# Tuning an antibody against a UPF0102 protein

The target is BGO92_15420, a UPF0102 family protein from Rhodospirillales. Its site is mainly a helix near the N-terminus, with a basic end and a hydrophobic stretch, flanked by a strand and loops.

Target sequence: MSERSRTGKRAETVAAWWLRLKGFAILARGWSSRRGSGAGEIDIVARRGNLLAFVEVKARADQESAAHALRPAQRSRISRGAQAFVAAHPHLQRCAMRFDVILVSPGRWPCHISDAWRMDA

Starting antibody Fv: VH: QVQLQESGPGLVKPSETLSLTCAVSGHSISGGYLWGWIRQPPGRGLEWIGSIYYTGKTLTNPSLKSRATISVDTSKNQFSLKLNSVTAADTAVYYCARMNIYIPYFEYWGQGTLVTVSS VL: DIQLTQSPSFLSASVGDRVTIICRASQGISDDLAWYQQKPGKAPKLLIYAASNLQSGVPSRFSGSGSGTEFTLTISSLQPEDFATYYCQQTYALPLTFGQGTKVEIK

Predicted structure:
């Protein structure tokens, strides 16, 4: 397993714990819908009350530099993934959807960017 | 050189409250750590009771949530466990331990303290 | 709750033997698994974290492998000081849970 892949797995584990400390229940990790749908994989799906957060996790050496890492195409794929997730879990339809980024850097506290983008136009 | 030391009564009567304190030395209780309580009945396996973050946020095993209260005192660099309405089934060695959220496993443990629940 | 089941629960082995202990999870837990050693009268000691990473100060005869639902702790050449009970523990989901333990006796 490459070092980049191990770094990504560790960052996701750290992010999941950070979310638990903030009161979120982790509903899914590495969730994807049917292949070919155009929906991207979602790193973490988390819930706190009526809030359903779809979280992208980035492992970066510099948190400020990493804040610019999420490209429009990635946001679009994750947003379609979130729609697919809710379609597959009808009891969550009334939850408010939010798209977050968590930046994980060695030796630093995770940086949680809440509401990093929206599906609206 | 983080050291954890449990303290509290070794004997508790049924229906009373078990109360333990973990003193942390060599490191501040504040930071990216979770401070946990784990117990082990004699001759048996390990059971996670709960953990606390220095801000006061707790994570508690649902099996014990109605009876267990975990608290932290950052000014004394200590955290504590209260377990209400104890029975003989609560007799165990109680450990405090530290988990680093970057390596979310218990890497430092206290020596453990036996608490016996008996009339 | 995620159940961890260790096998065997008990084993006897000679010094120099290769010893293998298996931990099975009731659902996939990625590599979010640790192994602990506990000697009589002592607190558990972390040996392996994230399924395969050796904790600092742990002898290289200990190794871990696996992901998903099946994990293995291996002692490549058993030593007299390895008499202990070994526990796996998952950190994938709450509540945190431990395996029931594997007691290793030295012949």
């Amino acid at each position: 397993m490459s070092e980049r892949s191990r770094t990504g797995k560790r960052a996701e584990t750290v992010a999941a714990w950070w979310l638990r400390l903030k009161g979120f229940a982790i509903l899914a990790r590495g969730w994807s819908s049917r292949r070919g749908s155009g929906a991207g994989e979602i790193d973490i799906v988390a819930r706190r009350g009526n809030l359903l957060a779809f979280v992208e996790v980035k492992a970066r050496a510099d948190q400020e530099s990493a804040a610019h890492a999420l490209r429009p195409a990635q946001r679009s794929r994750i947003s379609r993934g979130a729609q697919a997730f809710v379609a597959a879990h009808p009891h969550l339809q009334r939850c408010a959807m939010r798209f977050d980024v968590i930046l994980v850097s060695p030796g630093r506290w995770p940086c949680h960017i809440s509401d990093a983008w929206r599906m609206d136009a | 050189q983080v050291q954890l030391q449990e303290s509290g009564p070794g004997l508790v009567k049924p229906s009373e409250t078990l109360s333990l304190t973990c003193a942390v030395s060599g490191h501040s209780i504040s930071g990216g750590y979770l401070w946990g309580w784990i117990r082990q009945p004699p001759g048996r396996g390990l059971e996670w009771i709960g953990s606390i973050y220095y801000t006061g946020k707790t994570l508690t095993n649902p099996s014990l949530k109605s009876r267990a209260t975990i608290s932290v005192d950052t000014s004394k660099n200590q955290f504590s466990l209260k377990l209400n309405s104890v029975t003989a089934a609560d007799t165990a060695v109680y450990y405090c331990a530290r988990m680093n959220i970057y390596i979310p496993y218990f890497e430092y443990w206290g020596q453990g303290t036996l608490v016996t629940v008996s009339s | 709750d995620i159940q961890l089941t260790q096998s065997p629960s008990f084993l006897s082995a000679s010094v120099g033997d290769r010893v293998t202990i298996i931990c099975r999870a009731s659902q996939g837990i990625s590599d979010d698994l640790a192994w602990y050693q506990q000697k009589p009268g002592k607190a558990p000691k972390l040996l392996i974290y994230a399924a395969s990473n050796l904790q600092s100060g742990v002898p290289s005869r200990f190794s871990g492998s696996g992901s998903g639902t099946e994990f293995t702790l291996t002692i490549s050449s058993l030593q007299p000081e390895d008499f202990a009970t070994y526990y796996c523990q998952q950190t994938y989901a709450l509540p945190l849970t431990f395996g029931q333990g594997t007691k290793v006796e030295i012949k």

Numbering is sequential along each chain. Initially, heavy-chain Leu34, Leu59, Met99 and Pro104 join light-chain Leu94 and Leu96 around target Trp17. Heavy-chain Tyr102 hydrogen-bonds to the backbone of target Arg108 and Trp109, while the light chain meets the helix's basic end and target Arg29.

All structures and effects here are computed, with each outcome resting on a model's assessment of the interface and none on measurement. Each variant is built on and compared with the incumbent, the best design so far.

## 1. What does light-chain Ser52Asp do?

The mutation is predicted to be beneficial. Serine has no steady target contact from this CDR-L2 position, whereas aspartate just reaches target Arg6. The contact is faint, but a negative charge plausibly suits this basic patch. Heavy-chain Ile101 also gains packing against target Trp17. This variant becomes the incumbent.

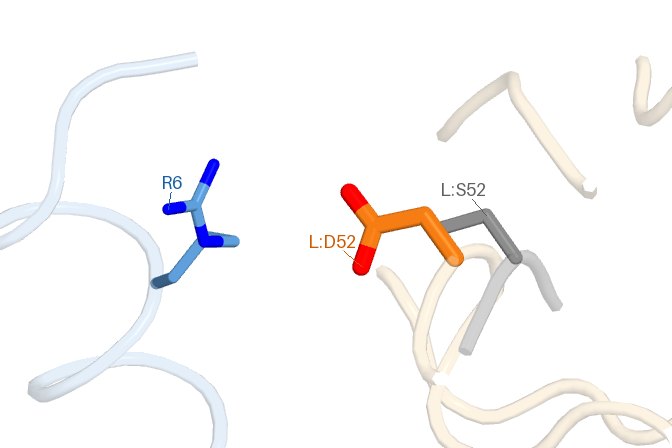
Light-chain Ser52Asp beside target Arg6, with the old side chain gray, the new one orange and target residues blue. In every panel, a dashed line is a polar contact in that particular model; the text goes by what most predictions agree on, which may be fewer bonds.

## 2. How does light-chain Ala50Ile fare?

It is predicted to bind far worse. Alanine in CDR-L2 only grazes target Arg10, and with isoleucine the model cannot place the antibody confidently. A branched side chain may need more room than is available, though there are no reliable new contacts to confirm that. Alanine stays.

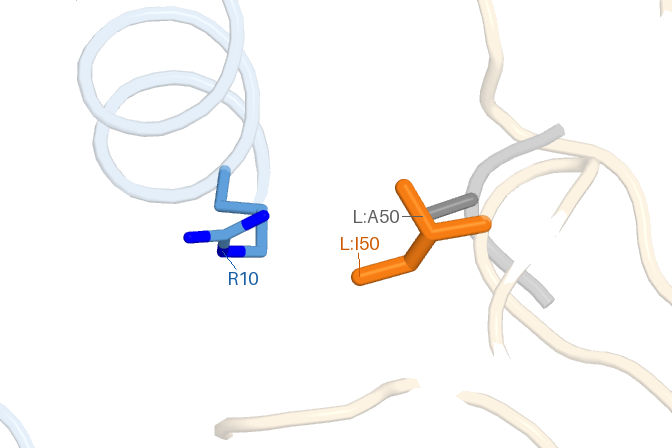
Light-chain Ala50Ile with target Arg10.

## 3. What about heavy-chain Leu34Ile?

The predicted effect is neutral. Isoleucine packs against target Trp17 and Leu21 from CDR-H1, just as leucine does. This hydrophobic surface apparently accepts either branching pattern at the same size. The incumbent keeps leucine.

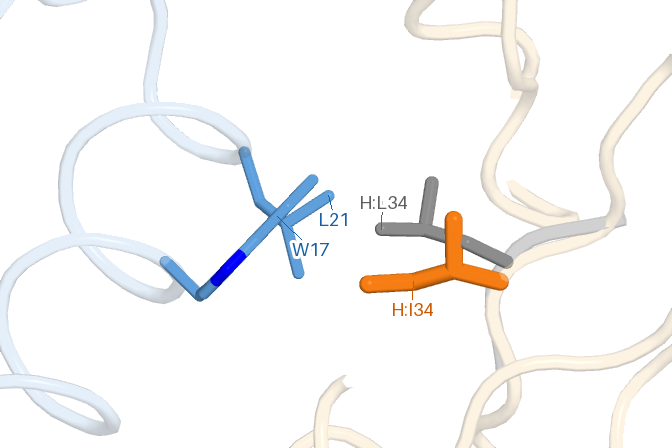
Heavy-chain Leu34Ile with target Trp17 and Leu21.

## 4. What happens with heavy-chain Gly32Asn and Pro104Leu?

Together they are predicted to diminish binding sharply. Gly32 in CDR-H1 brushes target Trp109, and Pro104 in CDR-H3 rests on target Thr13 and Trp17. The variant has no dependable modelled pose. Losing proline could loosen CDR-H3, or asparagine could sit poorly beside tryptophan, but the effects cannot be separated. Neither mutation is kept.

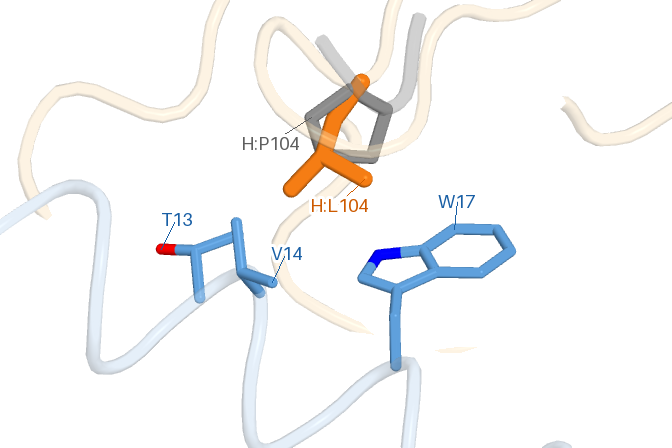
Heavy-chain Pro104Leu with target Thr13, Val14 and Trp17.

## 5. And heavy-chain Leu34Asn with light-chain Asn53Gly?

This pair is predicted to be strongly deleterious. Polar Asn34 loses leucine's packing on target Trp17 and Leu21. In CDR-L2, Gly53 gives up the hydrogen bond that asparagine makes to target Arg10 in the incumbent.

Heavy-chain Met99 and Ile101 also lose packing on the helix's tryptophans, and new contacts with target Trp109 and Thr13 evidently do not compensate. Either mutation could be responsible, and both are dropped.

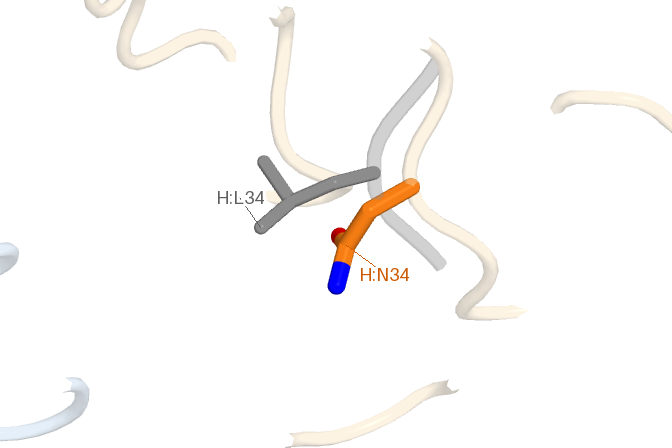
Heavy-chain Leu34Asn, with the old binder laid onto the new pose.

## 6. What comes of light-chain Leu94Trp?

The predicted effect is strongly negative. Leucine in CDR-L3 lies against target Trp17 and Arg20, while the tryptophan variant cannot be docked with confidence. Both side chains are hydrophobic, so the large, rigid indole may simply be a poor fit. Leucine remains.

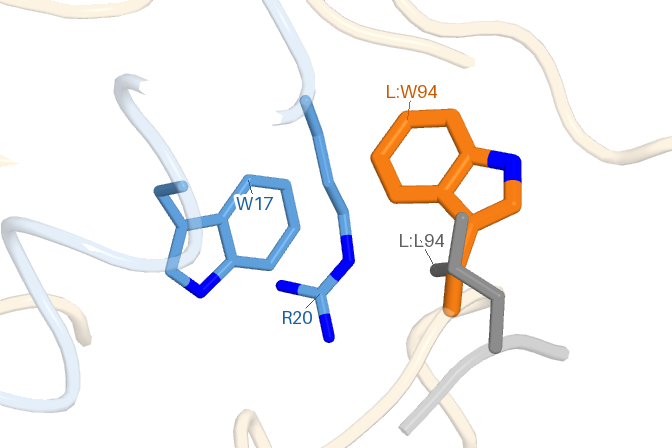
Light-chain Leu94Trp with target Trp17 and Arg20.

## 7. How do heavy-chain Leu34Val and Pro104Phe fare?

The variant is predicted to bind much worse. Both original residues pack against target Trp17, and no trustworthy pose emerges after their replacement. Valine shortens one side chain, while phenylalanine adds bulk and removes proline's backbone constraint. Either might spoil the fit, and the incumbent stands.

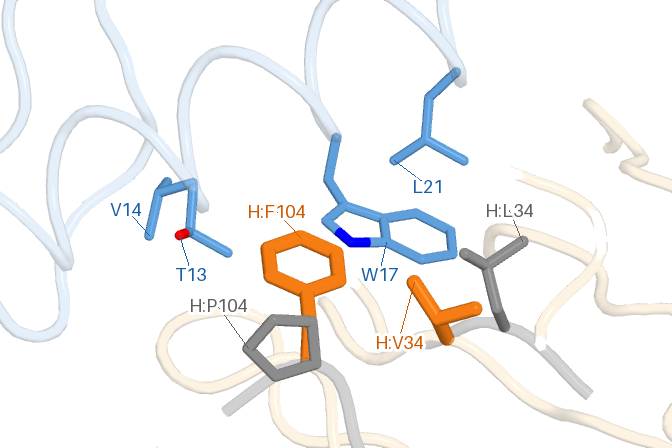
Heavy-chain Pro104Phe and Leu34Val with target Thr13, Val14, Trp17 and Leu21.

## 8. What do light-chain Asp31Gln and Tyr92Asp do?

They are predicted to be highly deleterious together. Asp31 in CDR-L1 packs against target Lys9. Tyr92 in CDR-L3 lies on target Arg29 and makes backbone-mediated hydrogen bonds with it and target Arg20. The new pose is too uncertain to interpret. Aspartate may be no substitute for an aromatic ring against arginine, but this pair cannot establish that. Both mutations are discarded.

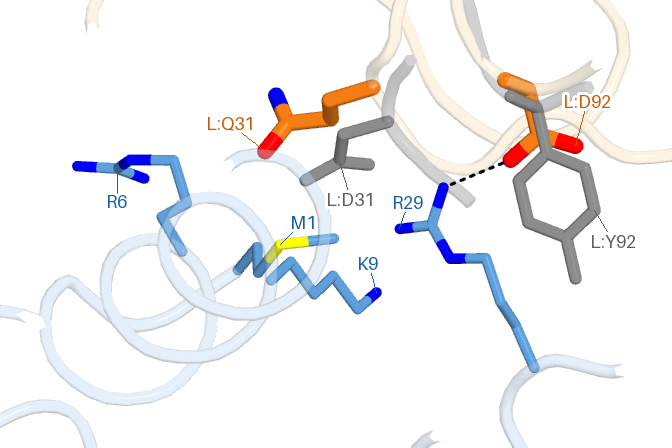
Light-chain Tyr92Asp and Asp31Gln with target Met1, Arg6, Lys9 and Arg29.

## 9. What about heavy-chain Gly32Ile and Lys57Ile?

The pair is predicted to boost binding greatly. Where glycine hardly reaches target Trp109, Ile32 packs against it and target Trp18. In CDR-H2, lysine skims target Arg20, Leu21 and Gly23, whereas Ile57 packs on target Lys22. Heavy-chain Ile101 and Tyr102 also gain contact with target Leu21 and Pro110, respectively.

Filling space beside the tryptophans and removing a positive charge near basic residues could each help, so the credit stays with the pair. Both mutations enter the incumbent.

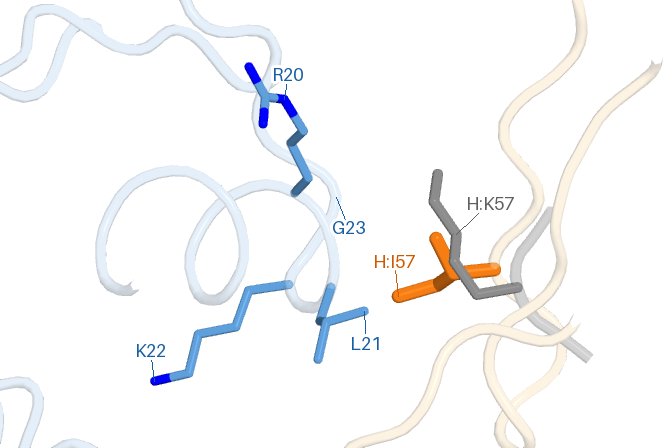
Heavy-chain Lys57Ile with target Arg20, Leu21, Lys22 and Gly23.

## 10. What is the effect of light-chain Thr91Pro?

It is predicted to diminish binding. Threonine in CDR-L3 hydrogen-bonds to target Trp17 through both backbone and side chain. Proline preserves the backbone bond but has no hydroxyl, which probably explains the cost. Threonine is retained.

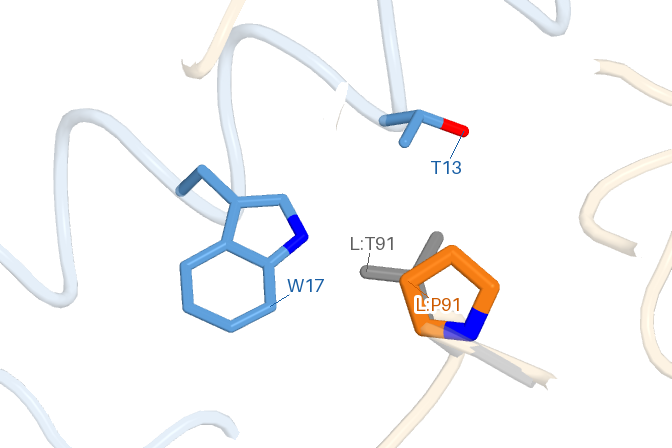
Light-chain Thr91Pro with target Thr13 and Trp17.

## 11. How do heavy-chain Leu34Val and Met99Asp combine?

Their predicted effect is negative. Leu34 packs on target Trp17 and Leu21, and Met99 in CDR-H3 on Trp17, but neither replacement holds a steady contact. The pose shifts: heavy-chain Ile101 leaves target Trp18 and Leu21, and heavy-chain Tyr102 trades its hydrogen bond to target Arg108 for packing on Trp17 and Trp18.

Shorter side chains, one of them charged, seem poorly suited to this hydrophobic surface, although their shares are unknown. The incumbent is unchanged.

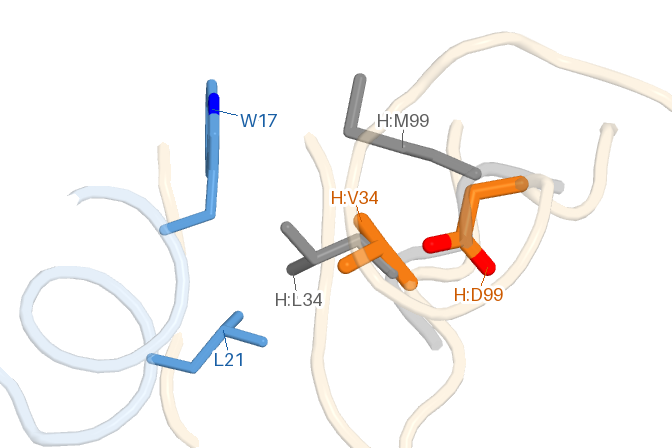
Heavy-chain Leu34Val and Met99Asp with target Trp17 and Leu21.

## 12. What happens with light-chain Asp31Leu?

This variant is predicted to bind better. Aspartate packs on target Lys9 without forming a salt bridge. Leucine keeps that contact and extends to target Met1 and Arg6, although heavy-chain Pro104 loses contact with target Thr13. Lysine and arginine have long hydrocarbon stems, and covering them appears to be worth more here than an opposite charge. Leu31 is carried forward.

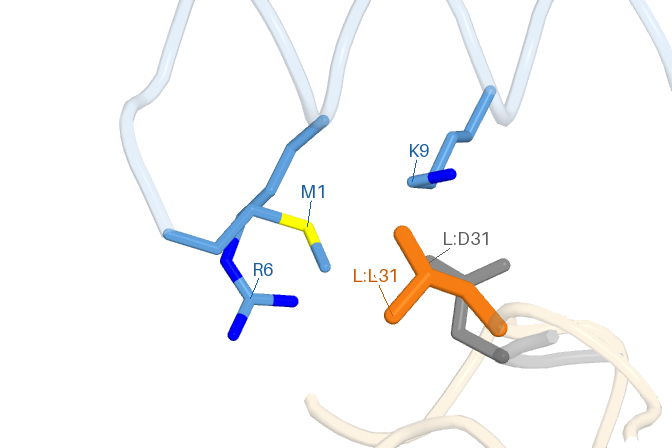
Light-chain Asp31Leu with target Met1, Arg6 and Lys9.

## 13. And light-chain Asp32Thr?

The mutation is predicted to be severely deleterious. This CDR-L1 aspartate hydrogen-bonds to target Thr13 and forms a salt bridge with target Arg29. Threonine merely packs on Thr13, and light-chain Thr91 loses its side-chain bond to target Trp17. The carboxylate seems to organize a polar network, so it stays.

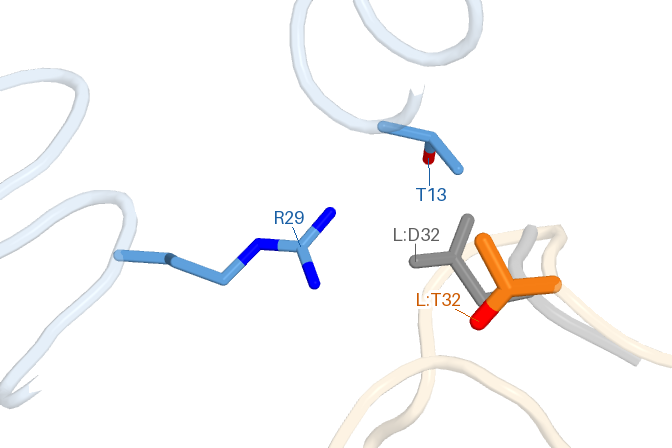
Light-chain Asp32Thr with target Thr13 and Arg29.

## 14. What do light-chain Asp52Glu and Tyr92Pro do?

The predicted effect is large and negative. In the incumbent, Asp52 now forms a salt bridge with target Arg6; glutamate preserves it and adds packing. Pro92 keeps the backbone bond to target Arg20 but loses tyrosine's packing and hydrogen bonding with target Arg29. Light-chain Leu31 also loses target Lys9, and light-chain Thr91 its side-chain bond to target Trp17.

The contacts point toward proline as the cause, without isolating it. Neither mutation is adopted.

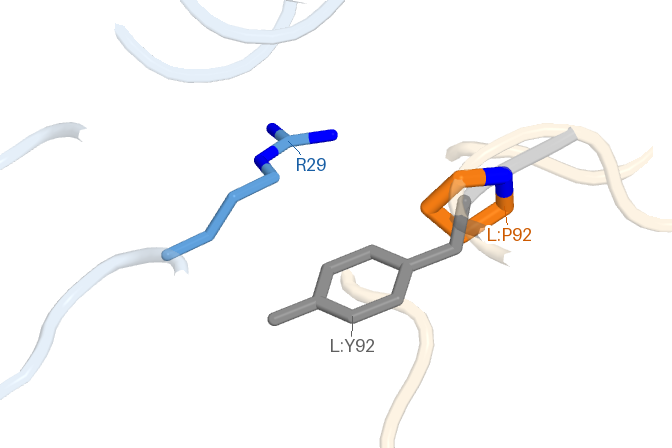
Light-chain Tyr92Pro with target Arg29.

## 15. How about heavy-chain Ile32Val with light-chain Ala93Pro?

The combination is predicted to bind far worse. Ile32 packs on target Trp109, while Ala93 in CDR-L3 makes only glancing contact with target Arg20. The model finds no convincing placement for the variant. Valine might underfill its space, or proline might distort the loop, but the cause remains open. The incumbent holds.

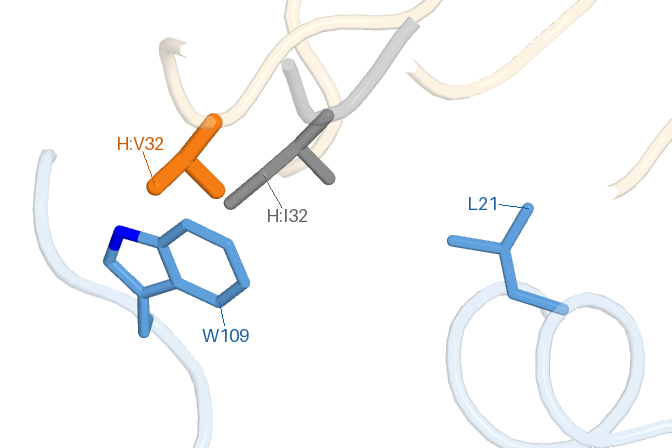
Heavy-chain Ile32Val with target Leu21 and Trp109.

## 16. What follows from heavy-chain Ile32Leu and light-chain Asp32Gln?

The pair is predicted to be deleterious. Heavy-chain Leu32 keeps isoleucine's contact with target Trp109 and adds target Trp18. Light-chain Gln32 still bonds to target Thr13, but a neutral hydrogen bond replaces the salt bridge with target Arg29.

Heavy-chain Pro104 regains target Thr13, yet heavy-chain Leu59 and light-chain Leu94 lose their packing on target Trp17, and light-chain Thr91 its side-chain bond. The missing charge is a plausible cause, though leucine may contribute. Both mutations are left behind.

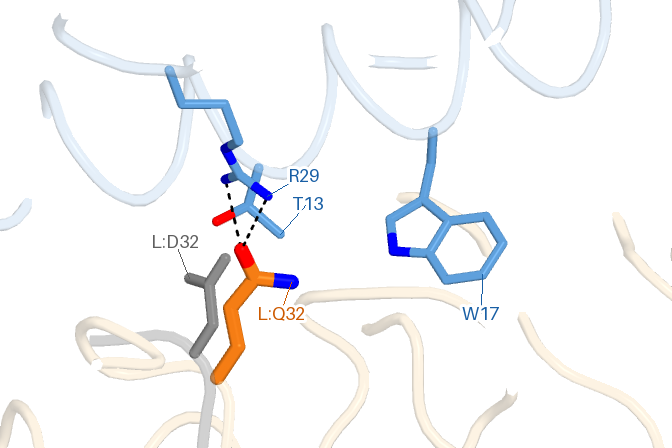
Light-chain Asp32Gln with target Thr13, Trp17 and Arg29.

## What does this target want?

The best design overall is variant 12, carrying heavy-chain Gly32Ile and Lys57Ile with light-chain Asp31Leu and Ser52Asp. Its interface is confidently modelled, and it is predicted to bind far better than the starting antibody.

Final sequence: VH: QVQLQESGPGLVKPSETLSLTCAVSGHSISGIYLWGWIRQPPGRGLEWIGSIYYTGITLTNPSLKSRATISVDTSKNQFSLKLNSVTAADTAVYYCARMNIYIPYFEYWGQGTLVTVSS VL: DIQLTQSPSFLSASVGDRVTIICRASQGISLDLAWYQQKPGKAPKLLIYAADNLQSGVPSRFSGSGSGTEFTLTISSLQPEDFATYYCQQTYALPLTFGQGTKVEIK

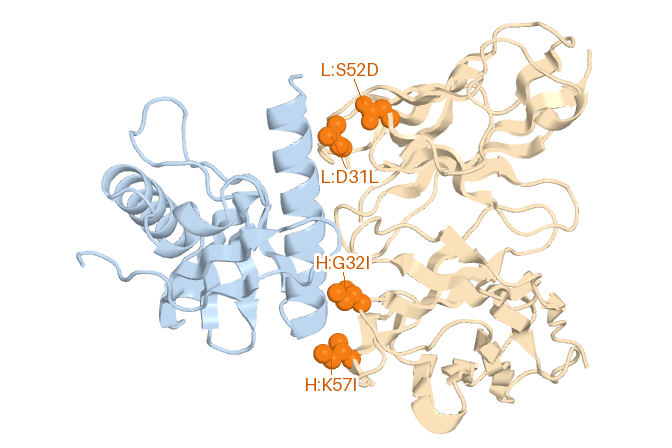
The final complex, with the target pale blue, the antibody pale orange and side chains that differ from the start as orange spheres.

The predictions favor a close-fitting hydrophobic cradle for target Trp17: leucine or isoleucine at heavy-chain 34, supported by heavy-chain Leu59, Met99, Ile101 and Pro104 and light-chain Leu94 and Leu96. Light-chain Thr91 adds hydrogen bonds. Nearby, heavy-chain Ile32 and Tyr102 hold the target's Trp109 loop. Ile32 is favored together with heavy-chain Ile57, although the latter has no steady contact in the final model.

Against the basic residues, the predictions favor acids where they can form salt bridges: light-chain Asp32 with target Arg29, and light-chain Asp52 with target Arg6. Elsewhere they favor packing, with light-chain Leu31 against target Met1, Arg6 and Lys9, and light-chain Tyr92 against Arg29.

They argue against extra bulk at light-chain 50 or 94, neutralizing light-chain Asp32, and proline at light-chain 91. On weaker evidence from paired mutations, they also discourage proline at light-chain 92 or 93, replacing heavy-chain Pro104, and short or polar side chains at heavy-chain 34 and 99.